# A nanobody against phenylalanyl-tRNA synthetase subunit alpha

The starting design is a 120-residue nanobody set against the strands and adjoining loops of its target, phenylalanyl-tRNA synthetase subunit alpha from Flavobacteriaceae. Every structure and binding effect described here comes from computation rather than experiment.

Target sequence: MKKDIEIPVSTGVYIAIAHEWNEDFLAREWNSYLINDNEFDIEMVLIVTKGYTDEVKTSTMRHGIGKVKARSFTKIEMIQEEVLKLNNEFYVTYFHNNKLFEKKFFIEKDSFFSKSLQSVPFLEEEGIILT

Starting design: QVQLQESGGGLVQAGGSLRLSCAASGSNFDIYPMGWYRQAPGKQRELVAHSNSGGEAYYADSVKGRFTISRDNAKNTVYLQMNSLKPEDTAVYYCNALAGEDGGGLKYYWGQGTQVTVSS

This is the structural model for those sequences.
């Protein structure tokens, strides 16, 4: 068994996927957000998003966010409904007090649209919260 | 499966320099952040340097100005240039990287470590 050097797991940081009205297209769309519900800022925030299935070459995006203030949020990307049908991962890393933290958020393929919408901290629209 | 291989460790006198390399290999994978950790005898592991896939770098206070992390994304390799080495830098140095293979999820991979010994 490997001797493990592990990155501490993040707390107080969430992914939310909100169902929001887009005035330009006159339609609702799904937008992903990082939410910092901590009392402290987080730094050098990097989010890697990946949509995939067991058989299919994946689509991966990198989002260098930088700083996210205490008790705030930032938009990551719009996600097309076709992508939300795949396995979806949001891998978040950030620094706080000169330590690196990480957390992976996961949506299993064919499960997203069966979830119930709920209130999302800091947002006006409802969405799905990943923890 | 992604594998990480460190190289470049060894014995050096105080004030000297070493360059560590960590190469990732495997089939059909992508690499994102990479970094270096170290563990000295009797101490907790500590992050030494971290490189985002976008070129941003973090350094522990104890190594700022002396160590430089760089990466070659085309080769999936990260380097640690260690200058002005001190006996306190003596440790096993570990490489890690966030990576994902086609059709699979993301996870961190770790190398086996390379010993750096700085004699006074």
């Amino acid at each position: 068994m490997k001797k493990d050097i592990e990155i501490p797991v993040s707390t107080g940081v969430y992914i939310a996927i909100a169902h929001e009205w887009n005035e330009d297209f006159l339609a609702r769309e799904w937008n992903s957000y990082l939410i910092n519900d901590n009392e402290f800022d987080i730094e050098m925030v990097l989010i890697v998003t990946k949509g995939y299935t067991d058989e299919v070459k994946t689509s991966t995006m990198r989002h260098g966010i930088g700083k996210v203030k205490a008790r705030s949020f930032t938009k990551i990307e719009m996600i097309q409904e076709e992508v939300l049908k795949l396995n979806n991962e949001f891998y978040v890393t950030y620094f706080h007090n000169n330590k690196l933290f990480e957390k992976k958020f996961f949506i299993e393929k064919d499960s997203f649209f069966s979830k119930s919408l709920q209130s999302v901290p800091f947002l006006e629209e409802e969405g799905i919260i990943l923890t | 499966q992604v594998q990480l291989q460190e190289s470049g460790g060894g014995l050096v006198q105080a004030g000297g320099s070493l360059r560590l390399s960590c190469a990732a290999s495997g089939s059909n994978f992508d690499i994102y952040p990479m970094g270096w950790y170290r563990q000295a005898p009797g101490k907790q592991r500590e992050l030494v340097a971290h490189s985002n896939s976008g070129g941003e770098a973090y350094y522990a206070d104890s190594v700022k100005g002396r160590f430089t992390i760089s990466r070659d994304n085309a080769k999936n390799t990260v380097y640690l240039q260690m200058n002005s080495l001190k006996p306190e830098d003596t440790a096993v140095y570990y490489c890690n990287a966030l990576a994902g293979e086609d059709g699979g999820g993301l996870k961190y991979y770790w190398g086996q470590g390379t010993q750096v010994t700085v004699s006074s």

Numbering is sequential along each chain and follows no antibody scheme. In the binder's CDR1 loop, Tyr32 rests on target Val48, Thr60 and Arg62. From CDR2, His50 and Tyr58 meet target Phe95. CDR3 lies across target Val48 and Tyr91, and its Asp102 forms a salt bridge with target Lys57. Each design is built on, and compared with, the best so far, called the reference.

## CDR3 and the surface around target Tyr91

Here Gly105Leu sharply lowers predicted binding. The glycine only grazes target Tyr52 and Glu89, and with leucine the binder cannot be placed reliably. The loop may need glycine's small size or backbone freedom, but there are no trustworthy new contacts to confirm this. Gly105 stays.

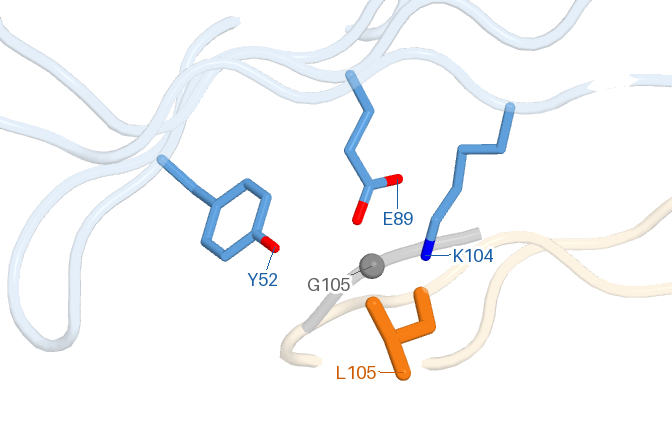
Gly105Leu, with the old residue in gray, the new side chain in orange, and target Tyr52, Glu89 and Lys104 in blue. Here and below, any dashes link polar atoms that lie close in one sampled model; the description keeps to bonds found in a majority of the models.

For the Leu106Ile variant, predicted affinity rises relative to the reference. Both side chains sit against target Val48, Lys50 and Tyr91, with a backbone hydrogen bond to target Glu89. Ile106 adds a backbone hydrogen bond to target Lys104, and binder Asn52 gains one to the backbone of target Met44. Isoleucine branches closer to the main chain, which may settle the loop while preserving its hydrophobic contact. This design becomes the reference.

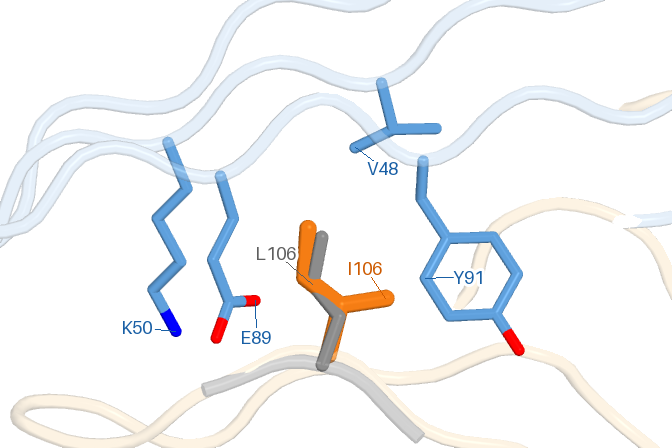
Leu106Ile beside target Val48, Lys50, Glu89 and Tyr91.

With Tyr108Phe, computed affinity improves over the reference. The ring keeps its contacts with target Ile7, Tyr91 and Glu102 and regains one with Thr93 seen in the starting design. Only a hydroxyl is removed, so this partly hydrophobic site seems to prefer a less polar ring. The mutation is carried forward.

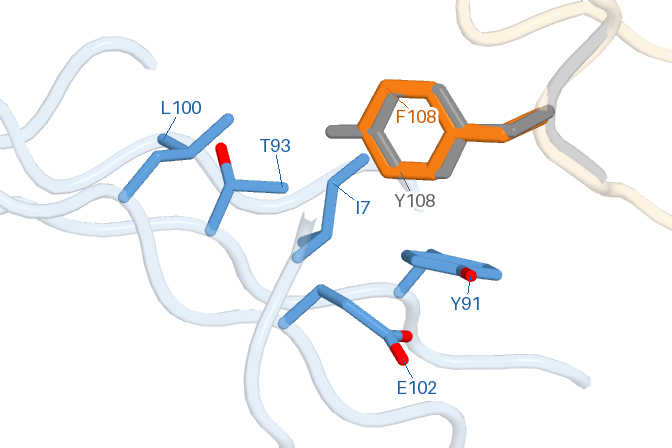
Tyr108Phe among target Ile7, Tyr91, Thr93, Leu100 and Glu102.

If Phe108Lys is engineered into this binder, the target is expected to find it a looser partner. Lysine forms a salt bridge with target Glu102 but gives up the ring's packing against Ile7, Tyr91 and Thr93. Binder Trp110 also leaves target Ile7. The charge pair apparently cannot repay the lost packing, and Phe108 stays.

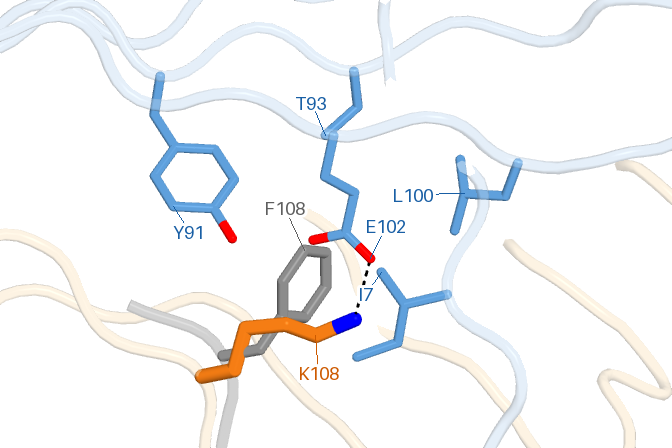
Phe108Lys with target Ile7, Tyr91, Thr93, Leu100 and Glu102.

The binder carrying Phe108Asp falls far short of the reference in modelled binding. Aspartate trades the ring's packing for a hydrogen bond to target Tyr91 and brings a negative charge close to target Glu102, where repulsion is likely. The hydrogen bonds gained with Leu106Ile also disappear. The reference is unchanged.

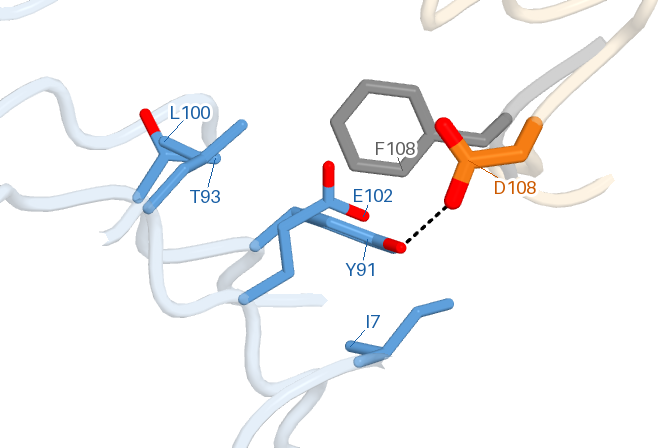
Phe108Asp with target Ile7, Tyr91, Thr93, Leu100 and Glu102.

## CDR2 and target Met44, Phe95 and Arg62

Here Glu56Tyr greatly lowers predicted binding. Glutamate lies against target Met44, whereas the tyrosine design yields no dependable arrangement of the complex. A ring might seem a natural partner for methionine, and the contacts leave the loss unexplained. Glu56 is kept.

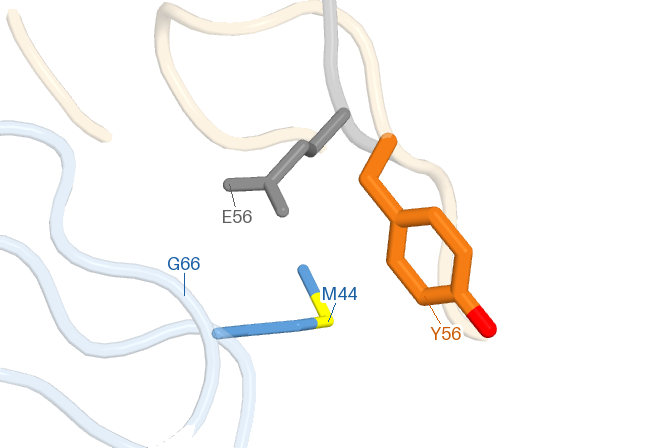
Glu56Tyr near target Met44 and Gly66.

For the His50Val variant, computed affinity falls steeply. Histidine presses against target Phe95 and Leu100, and with valine the binder's placement becomes uncertain. Valine is more hydrophobic, but it may be too short to replace the flat ring. His50 remains.

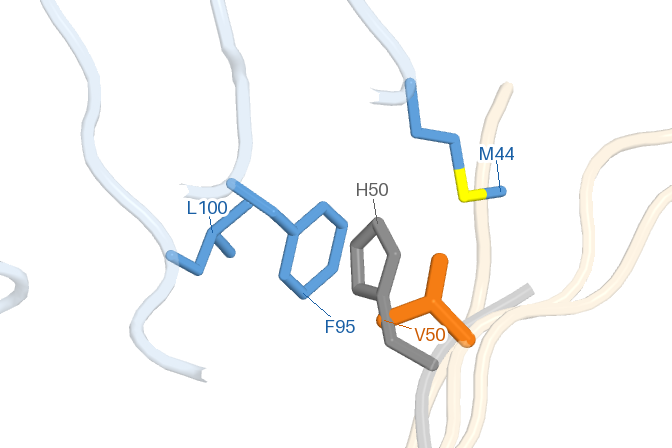
His50Val facing target Met44, Phe95 and Leu100.

With Ala57Thr, predicted affinity is roughly retained. Both residues merely brush target Met44, so threonine's extra methyl and hydroxyl seem to find little to do. The reference keeps alanine.

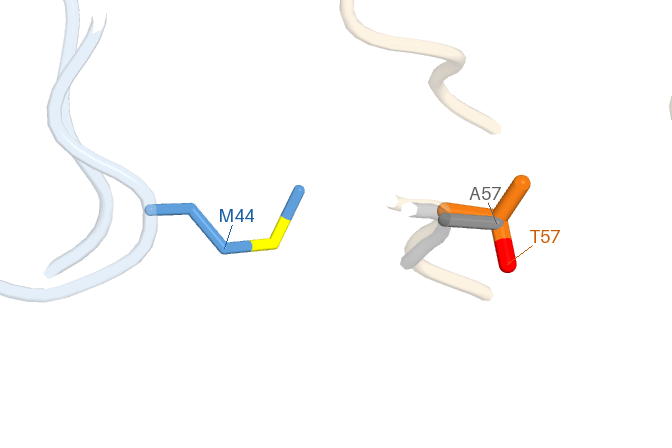
Ala57Thr next to target Met44.

If Ser53Phe is introduced, the target is predicted to find the binder an essentially unchanged partner. Serine scarcely reaches target Arg62 in the reference, while phenylalanine lies against it. Aromatic rings often pair well with arginine, but this contact brings no clear benefit, and serine stays.

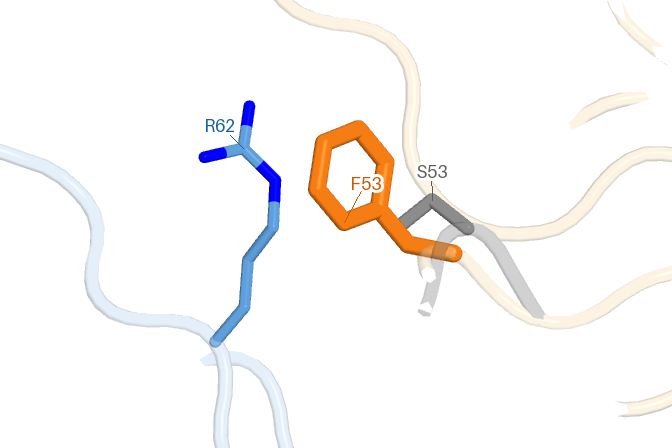
Ser53Phe beside target Arg62.

## CDR1 and the target's strands

The binder carrying Pro33Leu outperforms the reference in modelled binding. Proline touches target Leu46, whereas leucine reaches the hydrophobic pair Phe95 and Leu100. The framework joins in: binder Leu47 meets target Asn98 and Lys99, and binder Asp61 makes a backbone hydrogen bond to that same asparagine.

In exchange, binder Asn52 loses its contacts with target Met44 and Leu46, and binder Glu101 loses its backbone hydrogen bond to target Lys50. A better fit around target Phe95 plausibly outweighs these losses. This design is the new reference.

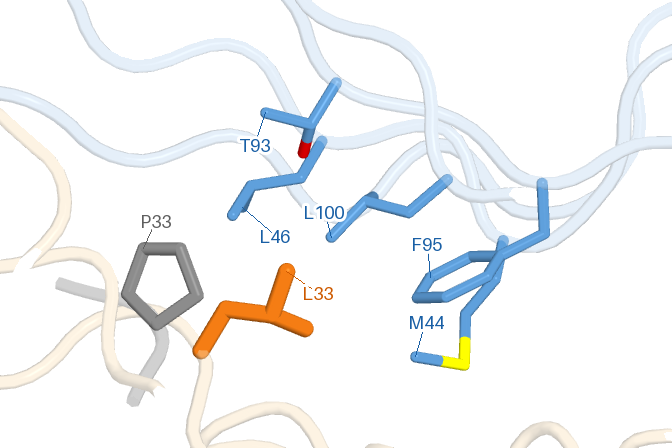
Pro33Leu among target Met44, Leu46, Thr93, Phe95 and Leu100.

Here Asp30Glu keeps predicted binding about steady. Aspartate hardly contacts target Arg62, while the longer glutamate lies along it and forms a salt bridge. The cost of removing water from both charges may cancel their attraction. The mutation is not adopted.

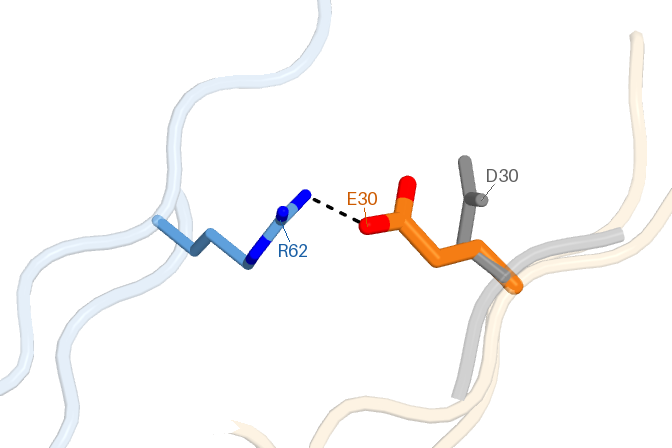
Asp30Glu beside target Arg62.

For the Leu33Ile variant, computed affinity falls far below the reference. Isoleucine contacts target Leu46 and Thr93 instead of Phe95 and Leu100. Binder Leu47 loses target Asn98 and Lys99, and binder Tyr32 loses target Arg62, although CDR3 recovers backbone hydrogen bonds. The two side chains are isomers, so shape probably explains the difference. Leu33 stays.

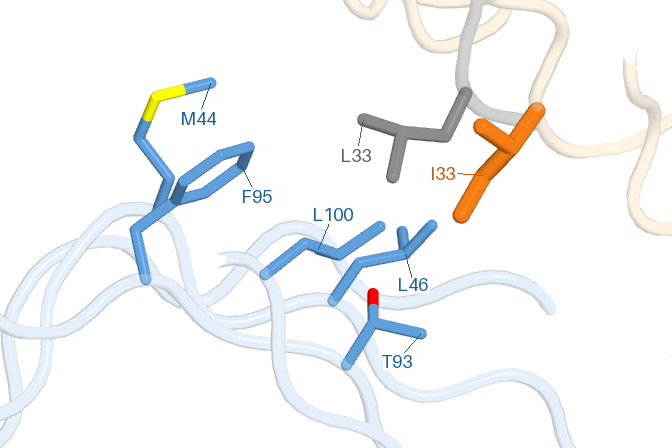
Leu33Ile among target Met44, Leu46, Thr93, Phe95 and Leu100.

## CDR3 and CDR2 near target Ile7, Arg62 and Lys50

With Phe108Leu, predicted affinity is diminished. Phenylalanine spans target Ile7, Tyr91, Thr93, Leu100 and Glu102, of which leucine keeps only Ile7. Binder Leu33 and His50 also lose target Leu100. Hydrophobicity alone seems insufficient without the ring's breadth, and Phe108 is kept.

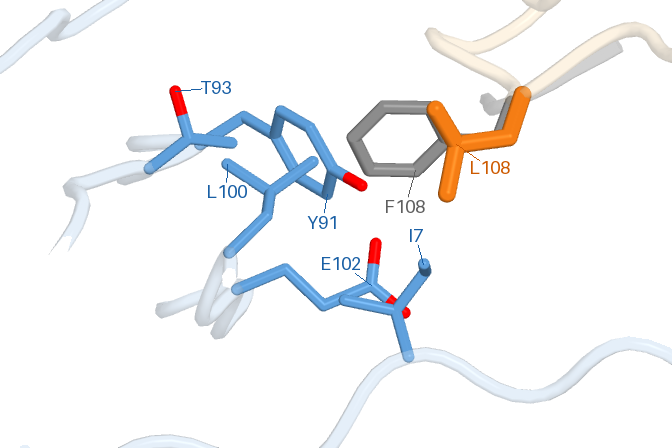
Phe108Leu with target Ile7, Tyr91, Thr93, Leu100 and Glu102.

If Ser53Phe is made again, now alongside Leu33, the target is expected to find the binder much the same partner. Where serine only skims target Arg62, the ring contacts target Leu46, Arg62, His63 and Gly64. Why this wider contact brings no gain is unclear. Serine remains.

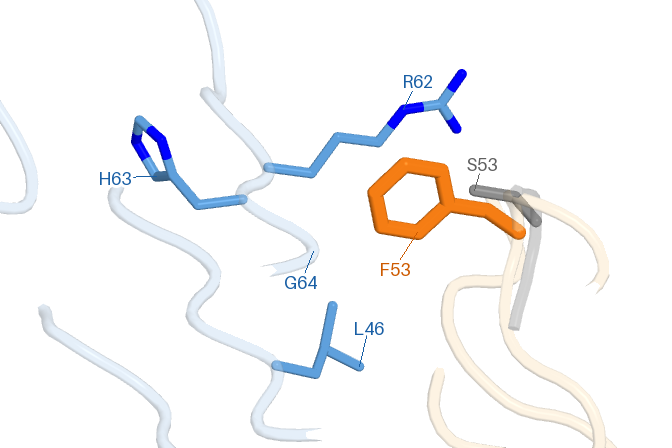
Ser53Phe with target Leu46, Arg62, His63 and Gly64.

The binder carrying Gly104Asp roughly matches the reference in modelled binding. Either residue makes a backbone hydrogen bond to target Lys50, and aspartate adds no salt bridge. The main chain appears to do the work here, and glycine is retained.

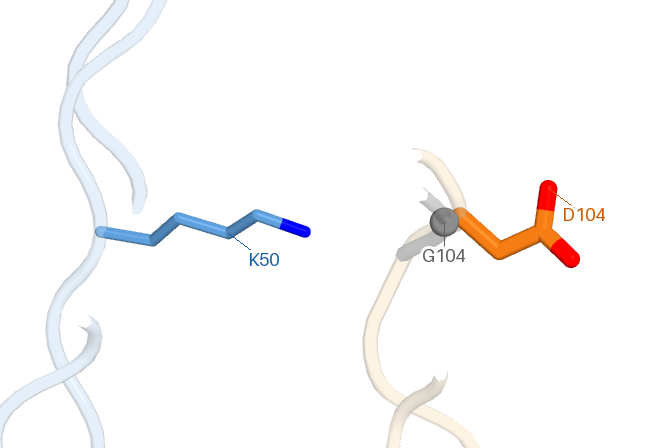
Gly104Asp beside target Lys50.

## The whole interface

The best design combines Pro33Leu, Leu106Ile and Tyr108Phe. It is predicted to bind far better than the starting design, and its interface is modelled with confidence.

Final design: QVQLQESGGGLVQAGGSLRLSCAASGSNFDIYLMGWYRQAPGKQRELVAHSNSGGEAYYADSVKGRFTISRDNAKNTVYLQMNSLKPEDTAVYYCNALAGEDGGGIKFYWGQGTQVTVSS

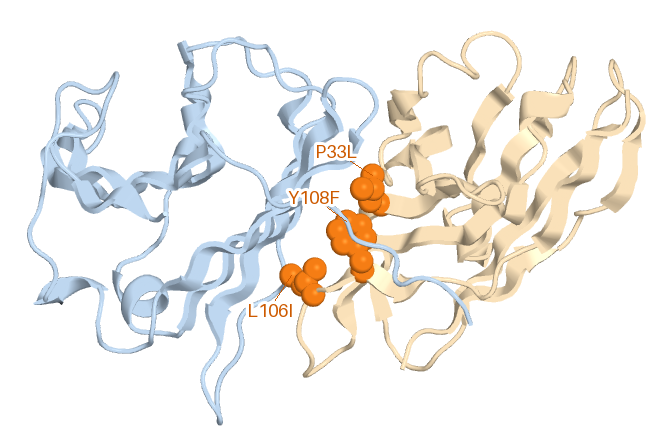
The final complex, with the target in pale blue, the binder in pale orange, and the side chains changed from the start as orange spheres.

The predictions favor well-shaped nonpolar side chains on the target's strands. Binder position 33 does best with leucine, which reaches target Phe95 and Leu100, while position 106 prefers isoleucine against target Val48 and Tyr91. These isomers are therefore not interchangeable. Position 108 favors phenylalanine, spanning target Ile7, Tyr91 and Leu100, over tyrosine, leucine or either charge tested.

The predictions also favor keeping binder His50, Glu56 and Gly105, though each is tested against only one alternative. Binder positions 30, 53, 57 and 104 tolerate the mutations tried without clear gain. Above all, the models argue against crowding position 105, shortening His50 to valine, placing tyrosine at 56 or isoleucine at 33, and putting an acid at 108 beside target Glu102.